The target is a bacterial protein containing a HicB-like antitoxin domain, from a toxin-antitoxin system. The binding site combines a strand near its N-terminus with the face of a neighbouring helix, and the binder is a 120-residue nanobody.

Target sequence: MESNPAGRLDLHILIEKEGDLYSALCLELNVASQGETLEEARKNIREAIELYLEDVYESGDEKEFIPRPAPVEEWIKYFKQKAQEVRNRILEKNVLNLTEAVVG

Starting nanobody: EVQLVESGGGLVQAGGSLRLSCAASGFELDDYNIYWYRQAPGKEREWVAAIIVGGPPHYADSVKGRFTISRDNSKNTVYLQMNSLKPEDTAVYYCNVADLTEDFSIEFYWGQGTQVTVSS

Co-folded model of the target and the binder:
């Protein structure tokens, strides 16, 4: 007898500011939304993903459409943005540590 | 430890009724969208019915008016009441649950299936 798996798919949400709007893209599903604020864009992408899942599961197409990844260029943007965030946190903390080292 | 188990399938004559159950253990159903599917031999799996969190039940056109999906959270169980059964309803019936978590993950579980056979 064949068993169906349990599973978990972690999603990556790329948010970019485009003029007066924020765009949001789910990289694993290639689902997009937008909002006038960061918070609104997050809310709207959640709703878009929920509708996508409903459509896919109601069609029985989950094996074909989950995942359905965005182009690699969008993945590069996401991880570049994450790298910058980590670098900035390290630089902020390292500036404080460098000041301590110069003093001592 | 985390499971969905379907039951209630069997052999029934056309025009008859069956009630399928999908019982969850190891997690709570109340936050999940719930789906019923069926698969006949040699055919692709097809969606039958769904309950969306916070929304009404939906049905495939082929079963509307004959099948009813319901949830009993006190028993952590979903039901599919199948009335006016036809030979075309013969299939293995599966339940599935899926949820989008607060931290943007999809969690999902499938049952093993229960056989429904409708004789003419």
């Amino acid at each position: 007898m064949e068993s169906n798996p349990a599973g978990r798919l972690d999603l990556h949400i790329l948010i970019e500011k485009e003029g007066d709007l924020y765009s949001a893209l789910c990289l694993e599903l290639n689902v997009a939304s937008q909002g006038e604020t960061l918070e609104e864009a997050r809310k709207n992408i959640r709703e878009a993903i929920e509708l996508y899942l409903e459509d896919v599961y109601e069609s029985g197409d989950e094996k074909e459409f989950i995942p359905r990844p965005a182009p690699v260029e969008e993945w590069i943007k996401y991880f570049k943005q994450k790298a910058q965030e980590v670098r900035n946190r390290i630089l902020e903390k390292n500036v404080l540590n460098l000041t301590e080292a110069v003093v001592g | 430890e985390v499971q969905l188990v379907e039951s209630g399938g069997g052999l029934v004559q056309a025009g008859g009724s069956l009630r399928l159950s999908c019982a969850a253990s190891g997690f709570e159903l109340d936050d999940y969208n719930i789906y019923w599917y069926r698969q006949a031999p040699g055919k692709e799996r097809e969606w039958v019915a769904a309950i969306i969190v916070g929304g009404p039940p939906h049905y495939a056109d082929s079963v509307k008016g004959r099948f009813t999906i319901s949830r009993d959270n006190s028993k952590n169980t979903v039901y599919l009441q199948m009335n006016s059964l036809k030979p075309e309803d013969t299939a293995v019936y599966y339940c599935n649950v899926a949820d989008l978590t607060e931290d943007f993950s999809i969690e999902f579980y499938w049952g093993q299936g229960t056989q429904v056979t409708v004789s003419s």

Residues are numbered sequentially along each chain, not by an antibody scheme. At the start, the nanobody's CDR3 loop pairs backbone to backbone with target Gly7, Leu9 and Leu11 and reaches the helix around Arg46. CDR1, CDR2 and framework residues meet the same helix near target Tyr57 and Glu58.

All structures here are computer models, and the binding effects are predicted from them, not measured. Each step makes one swap in the baseline, the best design so far.

## Step 1: I52F

Q: What happens when Ile52 in the binder's CDR2 becomes phenylalanine?

A: The predicted effect is negative, so Ile52 stays. Isoleucine rests against target Glu54, and the ring reaches Glu58 as well. However, binder Tyr35 loses its contact with Glu58, and framework contacts with target Asn4 and Glu62 disappear. The larger side chain may unsettle its neighbours.

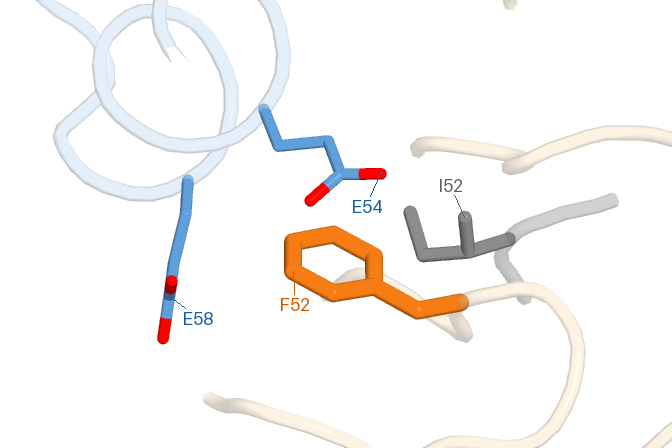
I52F beside target Glu54 and Glu58, with the old side chain in gray, the new one in orange and target residues in blue. Each close-up shows one of several predicted models, with close polar atoms joined by dashes; the description keeps to bonds found in a majority of the models.

## Step 2: L100F

Q: How does phenylalanine fare in place of the binder's CDR3 Leu100?

A: This variant is expected to be a weaker binder and is dropped. Leucine lies against target Arg46, Ile49 and Glu50, with its backbone hydrogen-bonded to Arg46. Phenylalanine additionally touches target Leu11 and Leu53 but loses that bond, suggesting that the loop must adjust to fit the ring.

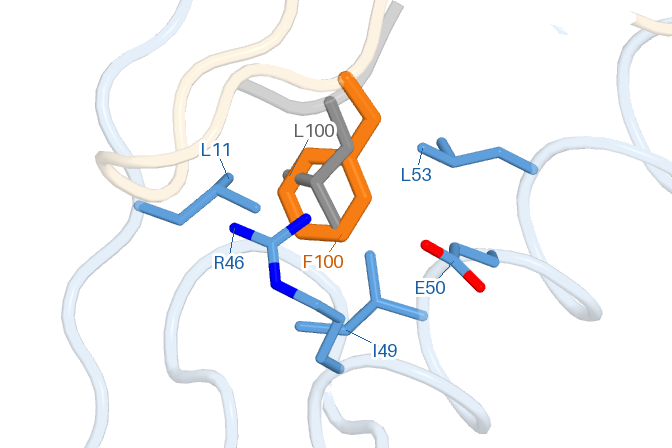
L100F among target Leu11, Arg46, Ile49, Glu50 and Leu53.

## Step 3: E102V

Q: What if Glu102 in the binder's CDR3 is swapped for valine?

A: The swap has a negative predicted effect, and the baseline stands. The backbone of Glu102 hydrogen-bonds to target Arg46, which valine only grazes. Valine branches close to the backbone and may alter the loop's shape. New polar contacts between the framework and target Glu62 and Lys63 apparently do not compensate.

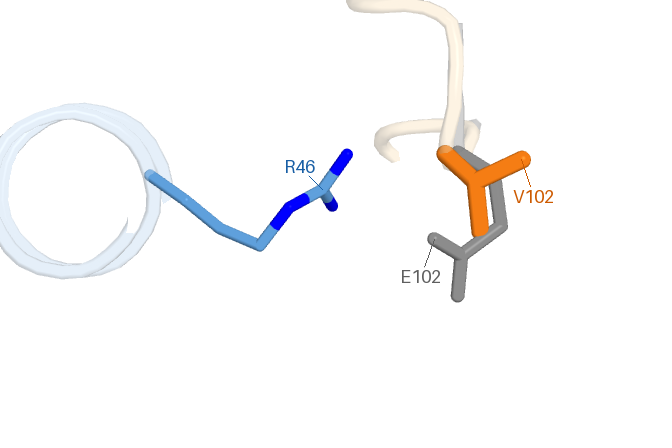
E102V next to target Arg46.

## Step 4: Y35N

Q: What comes of replacing the binder's CDR1 Tyr35 with asparagine?

A: A much weaker binder is expected, so tyrosine remains. Its ring lies against target Tyr57 and Glu58, whereas the short, polar asparagine hardly reaches Tyr57. The likely cost is the loss of a broad surface covering this end of the helix.

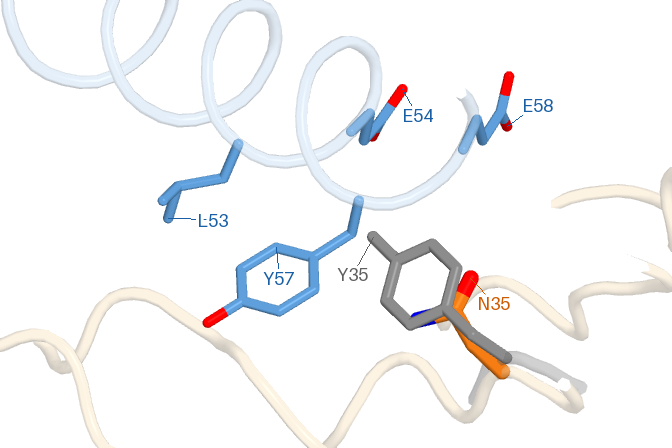
Y35N with target Leu53, Glu54, Tyr57 and Glu58.

## Step 5: D103Q

Q: How does the design respond when its CDR3 Asp103 becomes glutamine?

A: The predicted effect is negative, and the swap is set aside. Aspartate forms a salt bridge with target Arg8. Neutral glutamine cannot supply that charge pairing and merely brushes target Arg46. Contacts elsewhere with target Glu54 and Glu62 also go, which may add to the cost.

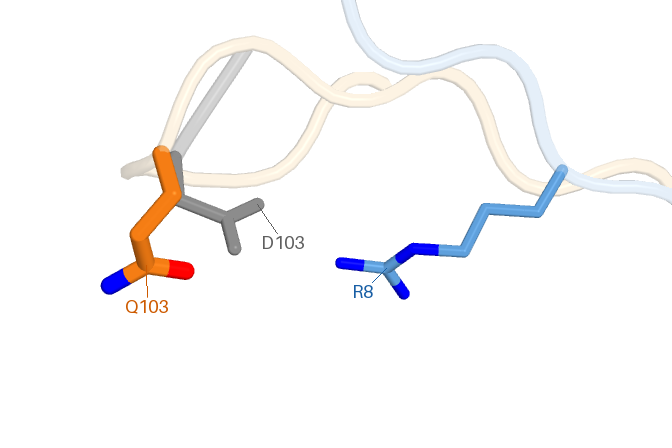
D103Q near target Arg8.

## Step 6: I106L

Q: What does exchanging the binder's CDR3 Ile106 for leucine do?

A: Its predicted effect is strongly negative, so Ile106 is kept. Isoleucine nestles among target Leu9, Leu11, Leu29 and Leu53. Leucine preserves the backbone bond to Leu9, but its side chain meets only Leu53, and the nanobody shifts on the target. Since these side chains are isomers, shape seems to matter here as well as hydrophobicity.

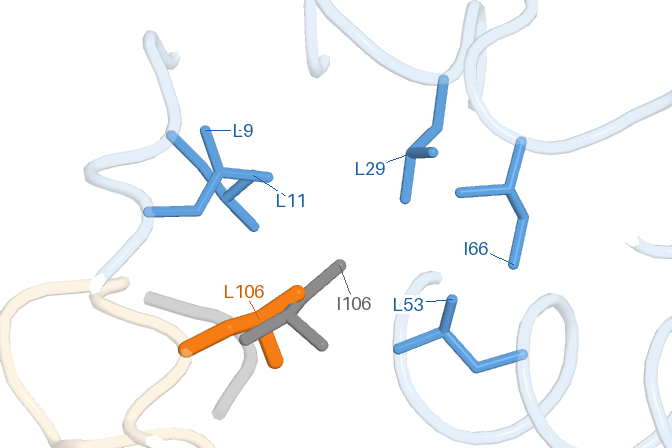
I106L among target Leu9, Leu11, Leu29, Leu53 and Ile66.

## Step 7: L100Y

Q: What happens with tyrosine in place of binder Leu100?

A: The design is expected to be a far weaker binder, and leucine stays. No reliable bound arrangement emerges, so there are no new contacts to compare. One possibility is that tyrosine is too bulky for leucine's place against target Arg46, Ile49 and Glu50.

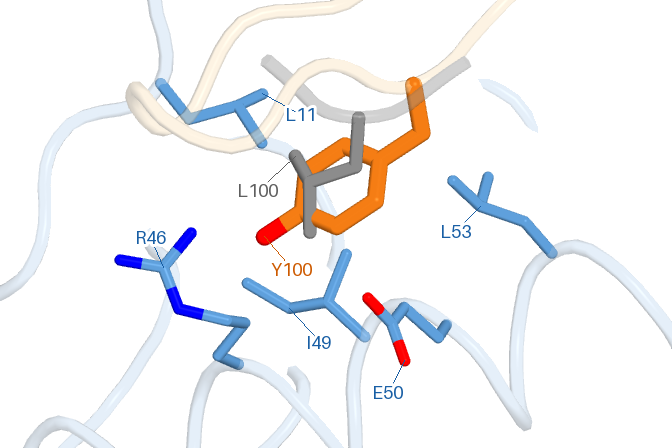
L100Y with target Leu11, Arg46, Ile49, Glu50 and Leu53.

## Step 8: E107Q

Q: How does glutamine compare with the binder's CDR3 Glu107?

A: The predicted effect is negative, leaving the baseline as it is. Glutamate makes a salt bridge with target Arg8, while glutamine only skims Gly7 and Arg8. The side chains are similar in size, which points to the missing charge, although contacts with target Glu54 and Glu62 are lost too.

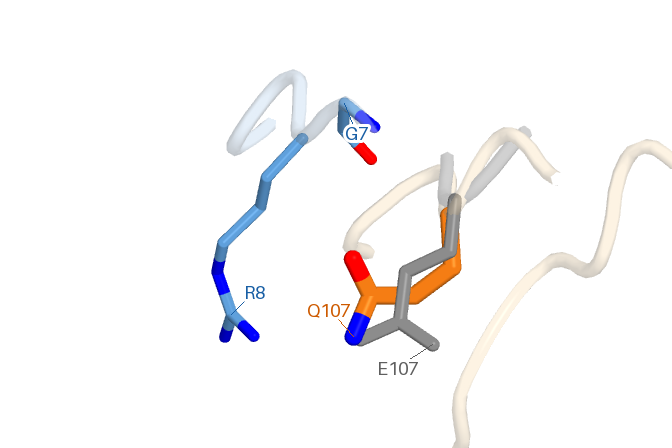
E107Q beside target Gly7 and Arg8.

## Step 9: I106R

Q: What if binder Ile106 becomes arginine?

A: A far weaker binder is expected, and the swap is discarded. The modelled complex is too uncertain for its contacts to be read. Isoleucine sits in a cluster of target leucines, where a long, charged side chain would probably be hard to bury.

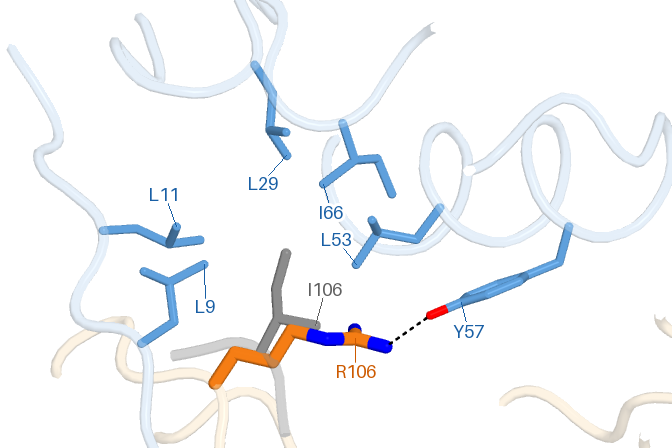
I106R with target Leu9, Leu11, Leu29, Leu53, Tyr57 and Ile66.

## Step 10: F108W

Q: How does tryptophan fare in place of the binder's CDR3 Phe108?

A: The predicted effect is positive, and F108W joins the baseline. Phenylalanine covers target Ala6 and Gly7 and pairs with the Gly7 backbone. Tryptophan retains all of this and extends over Arg8 and Leu9. Wider coverage of the strand plausibly outweighs the loss of a hydrogen bond from binder Gly111 to target Asn4.

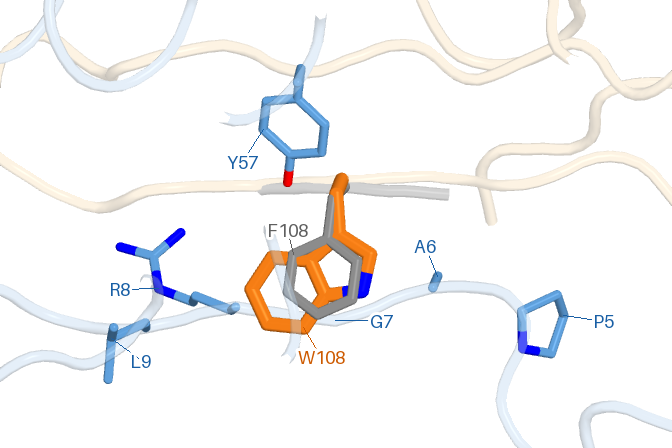
F108W alongside target Pro5, Ala6, Gly7, Arg8, Leu9 and Tyr57.

## Step 11: A98W

Q: What comes of swapping the binder's CDR3 Ala98 for tryptophan?

A: The result is expected to be a stronger binder, so the baseline now carries A98W and F108W. Alanine touches only target Tyr57, whereas tryptophan spans Leu53, Glu54 and Tyr57, probably filling space left open along the helix. Binder Tyr35 also gains a hydrogen bond to the backbone of target Glu54.

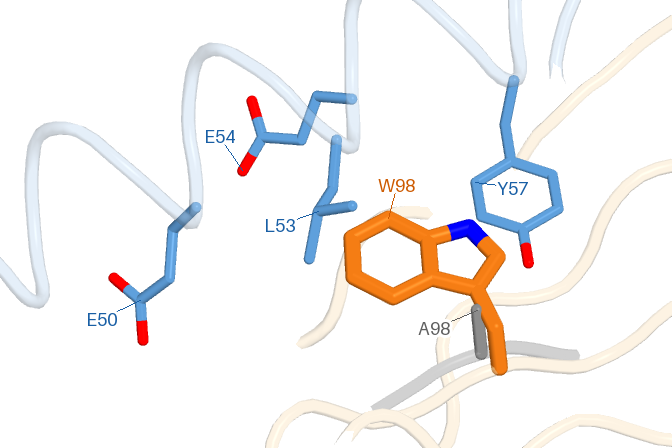
A98W with target Glu50, Leu53, Glu54 and Tyr57.

## Step 12: I106T

Q: On this baseline, what does threonine do in place of binder Ile106?

A: The predicted effect is strongly negative, and isoleucine stays. Threonine keeps the backbone bond and side-chain contact with target Leu9 but gives up Leu11 and Leu53. It appears too small and polar for this hydrophobic patch between strand and helix.

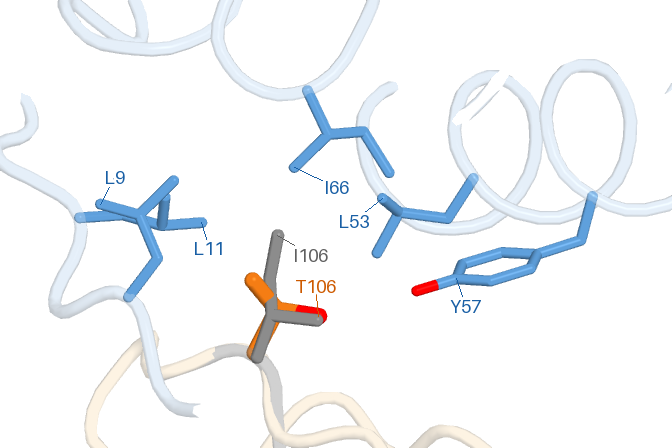
I106T among target Leu9, Leu11, Leu53, Tyr57 and Ile66.

## Step 13: Y35K

Q: What happens when binder Tyr35 becomes lysine?

A: This design is expected to be a much weaker binder and is not kept. Lysine still meets target Tyr57 but loses the Glu58 contact and the bond to the Glu54 backbone. It forms no salt bridge with either glutamate. As with asparagine, the missing ring is a likely cause.

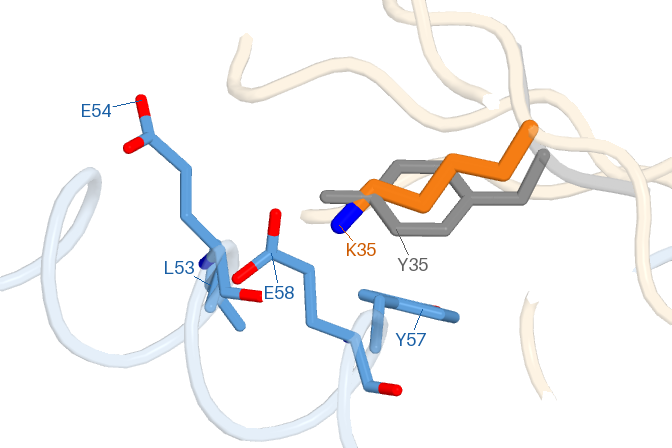
Y35K beside target Leu53, Glu54, Tyr57 and Glu58.

## Step 14: W98I

Q: How does isoleucine compare with the binder's new Trp98?

A: The swap's predicted effect is negative, so Trp98 remains. Like the original alanine, isoleucine contacts only target Tyr57, supporting the idea that tryptophan's reach to Leu53 and Glu54 matters. Polar contacts also rearrange: binder Asn33 gains a hydrogen bond to target Glu54, while binder Arg45 loses its salt bridge to target Glu62.

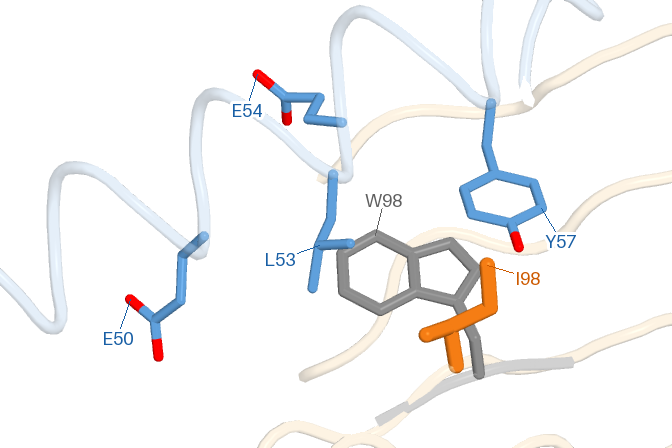
W98I with target Glu50, Leu53, Glu54 and Tyr57.

## Step 15: Y109V

Q: What if Tyr109 in the binder's CDR3 is replaced by valine?

A: The predicted effect is roughly neutral, and the baseline keeps tyrosine. Tyr109 leans on target Ala6, while valine makes only glancing contact with Pro5 and Ala6. This side chain seems to contribute little, even though it directly follows binder Trp108.

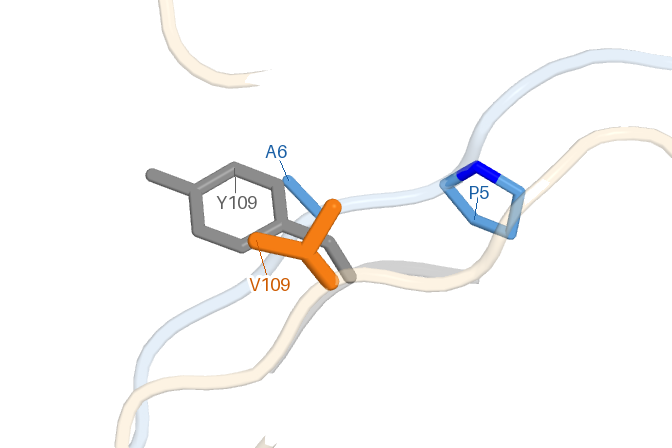
Y109V near target Pro5 and Ala6.

## Step 16: L100Y

Q: With Trp98 and Trp108 in the binder, how does tyrosine fare in place of Leu100?

A: It is again expected to give a far weaker binder and is dropped. Tyrosine adds target Glu50 and Leu53 to leucine's contacts with Arg46 and Ile49, and hydrogen-bonds to the Arg46 backbone. Yet its own backbone bond to Arg46 is gone, and binder Tyr35 and Tyr37 lose their bonds to the helix backbone. As with phenylalanine, fitting a ring here may disturb the wider interface.

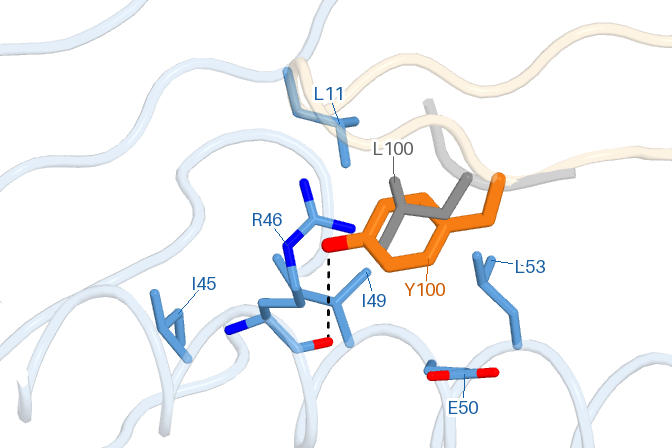
L100Y among target Leu11, Ile45, Arg46, Ile49, Glu50 and Leu53.

## Step 17: S105P

Q: What does proline do in place of the binder's CDR3 Ser105?

A: The predicted effect is strongly negative, so serine is retained. Serine hydrogen-bonds to target Arg8 and Asp10, while the proline variant cannot be placed on the target with confidence. Proline lacks the hydroxyl and restricts the backbone, which could disrupt strand pairing by binder Phe104 and Ile106 on either side.

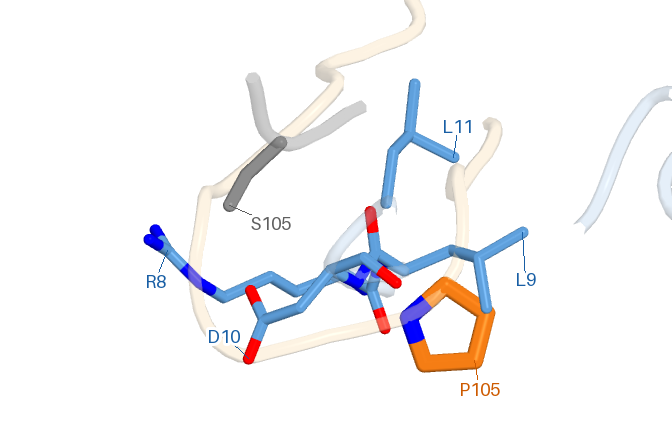
S105P laid onto the earlier design's pose, with target Arg8, Leu9, Asp10 and Leu11.

## Step 18: Y35F

Q: How does the design respond when its Tyr35 becomes phenylalanine?

A: It is expected to bind about as well, and the baseline is unchanged. Phenylalanine keeps the contacts with target Tyr57 and Glu58 but has no hydroxyl to bond with the Glu54 backbone. Taken with the asparagine and lysine results, this suggests that the ring matters much more than the hydrogen bond.

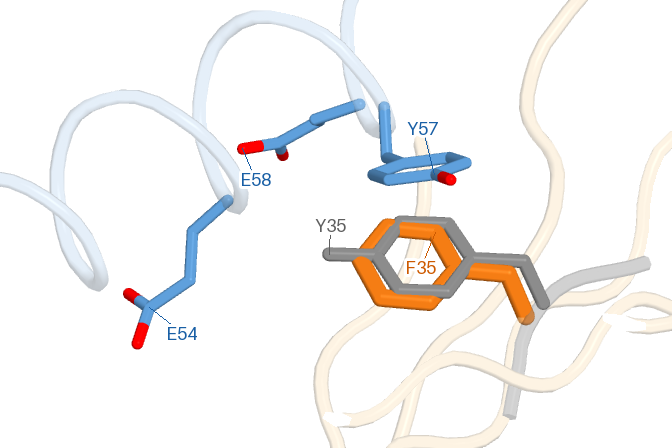
Y35F beside target Glu54, Tyr57 and Glu58.

## The final design

The best design overall comes from step 11 and carries F108W and A98W. It is expected to be a much stronger binder than the starting nanobody, and its interface is modelled with confidence.

Final sequence: EVQLVESGGGLVQAGGSLRLSCAASGFELDDYNIYWYRQAPGKEREWVAAIIVGGPPHYADSVKGRFTISRDNSKNTVYLQMNSLKPEDTAVYYCNVWDLTEDFSIEWYWGQGTQVTVSS

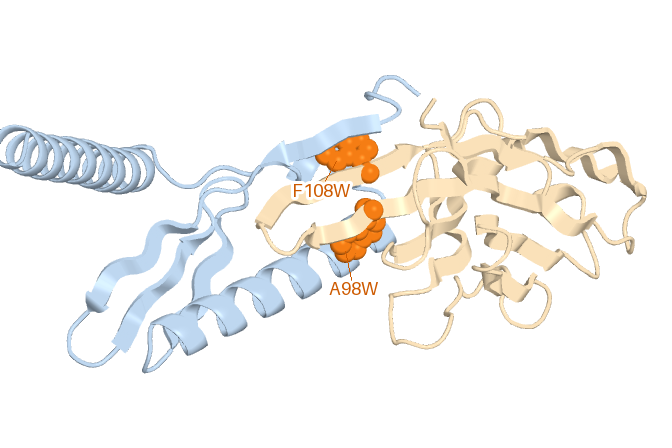
The whole final complex, with the target in pale blue, the binder in pale orange and the side chains that differ from the start as orange spheres.

## What this target wants from a binder

Along the target's strand, the predictions favor a CDR3 that pairs backbone to backbone and fits Ile106 against target Leu9, Leu11 and Leu53. They also favor tryptophan at binder position 108, serine at 105 and an acidic residue at 107 facing target Arg8. Binder Phe104 bridges strand and helix in the models, though no step tests it. Binder Glu102 and Asp103 are preferred to the neutral replacements tried, but neither keeps its contact in the final model.

Along the helix, the predictions favor broad aromatic surfaces near target Tyr57: tryptophan at binder position 98, and tyrosine or phenylalanine at 35. Near target Arg46, they prefer leucine at binder position 100.

Binder position 109 tolerates valine, but the predictions argue against rings at 52 and 100, proline at 105, loss of the ring at 35, and polar, charged or differently branched side chains at 106. Extra bulk is favored only where it covers more of the target while leaving the backbone bonds to the strand and the existing hold on the helix intact.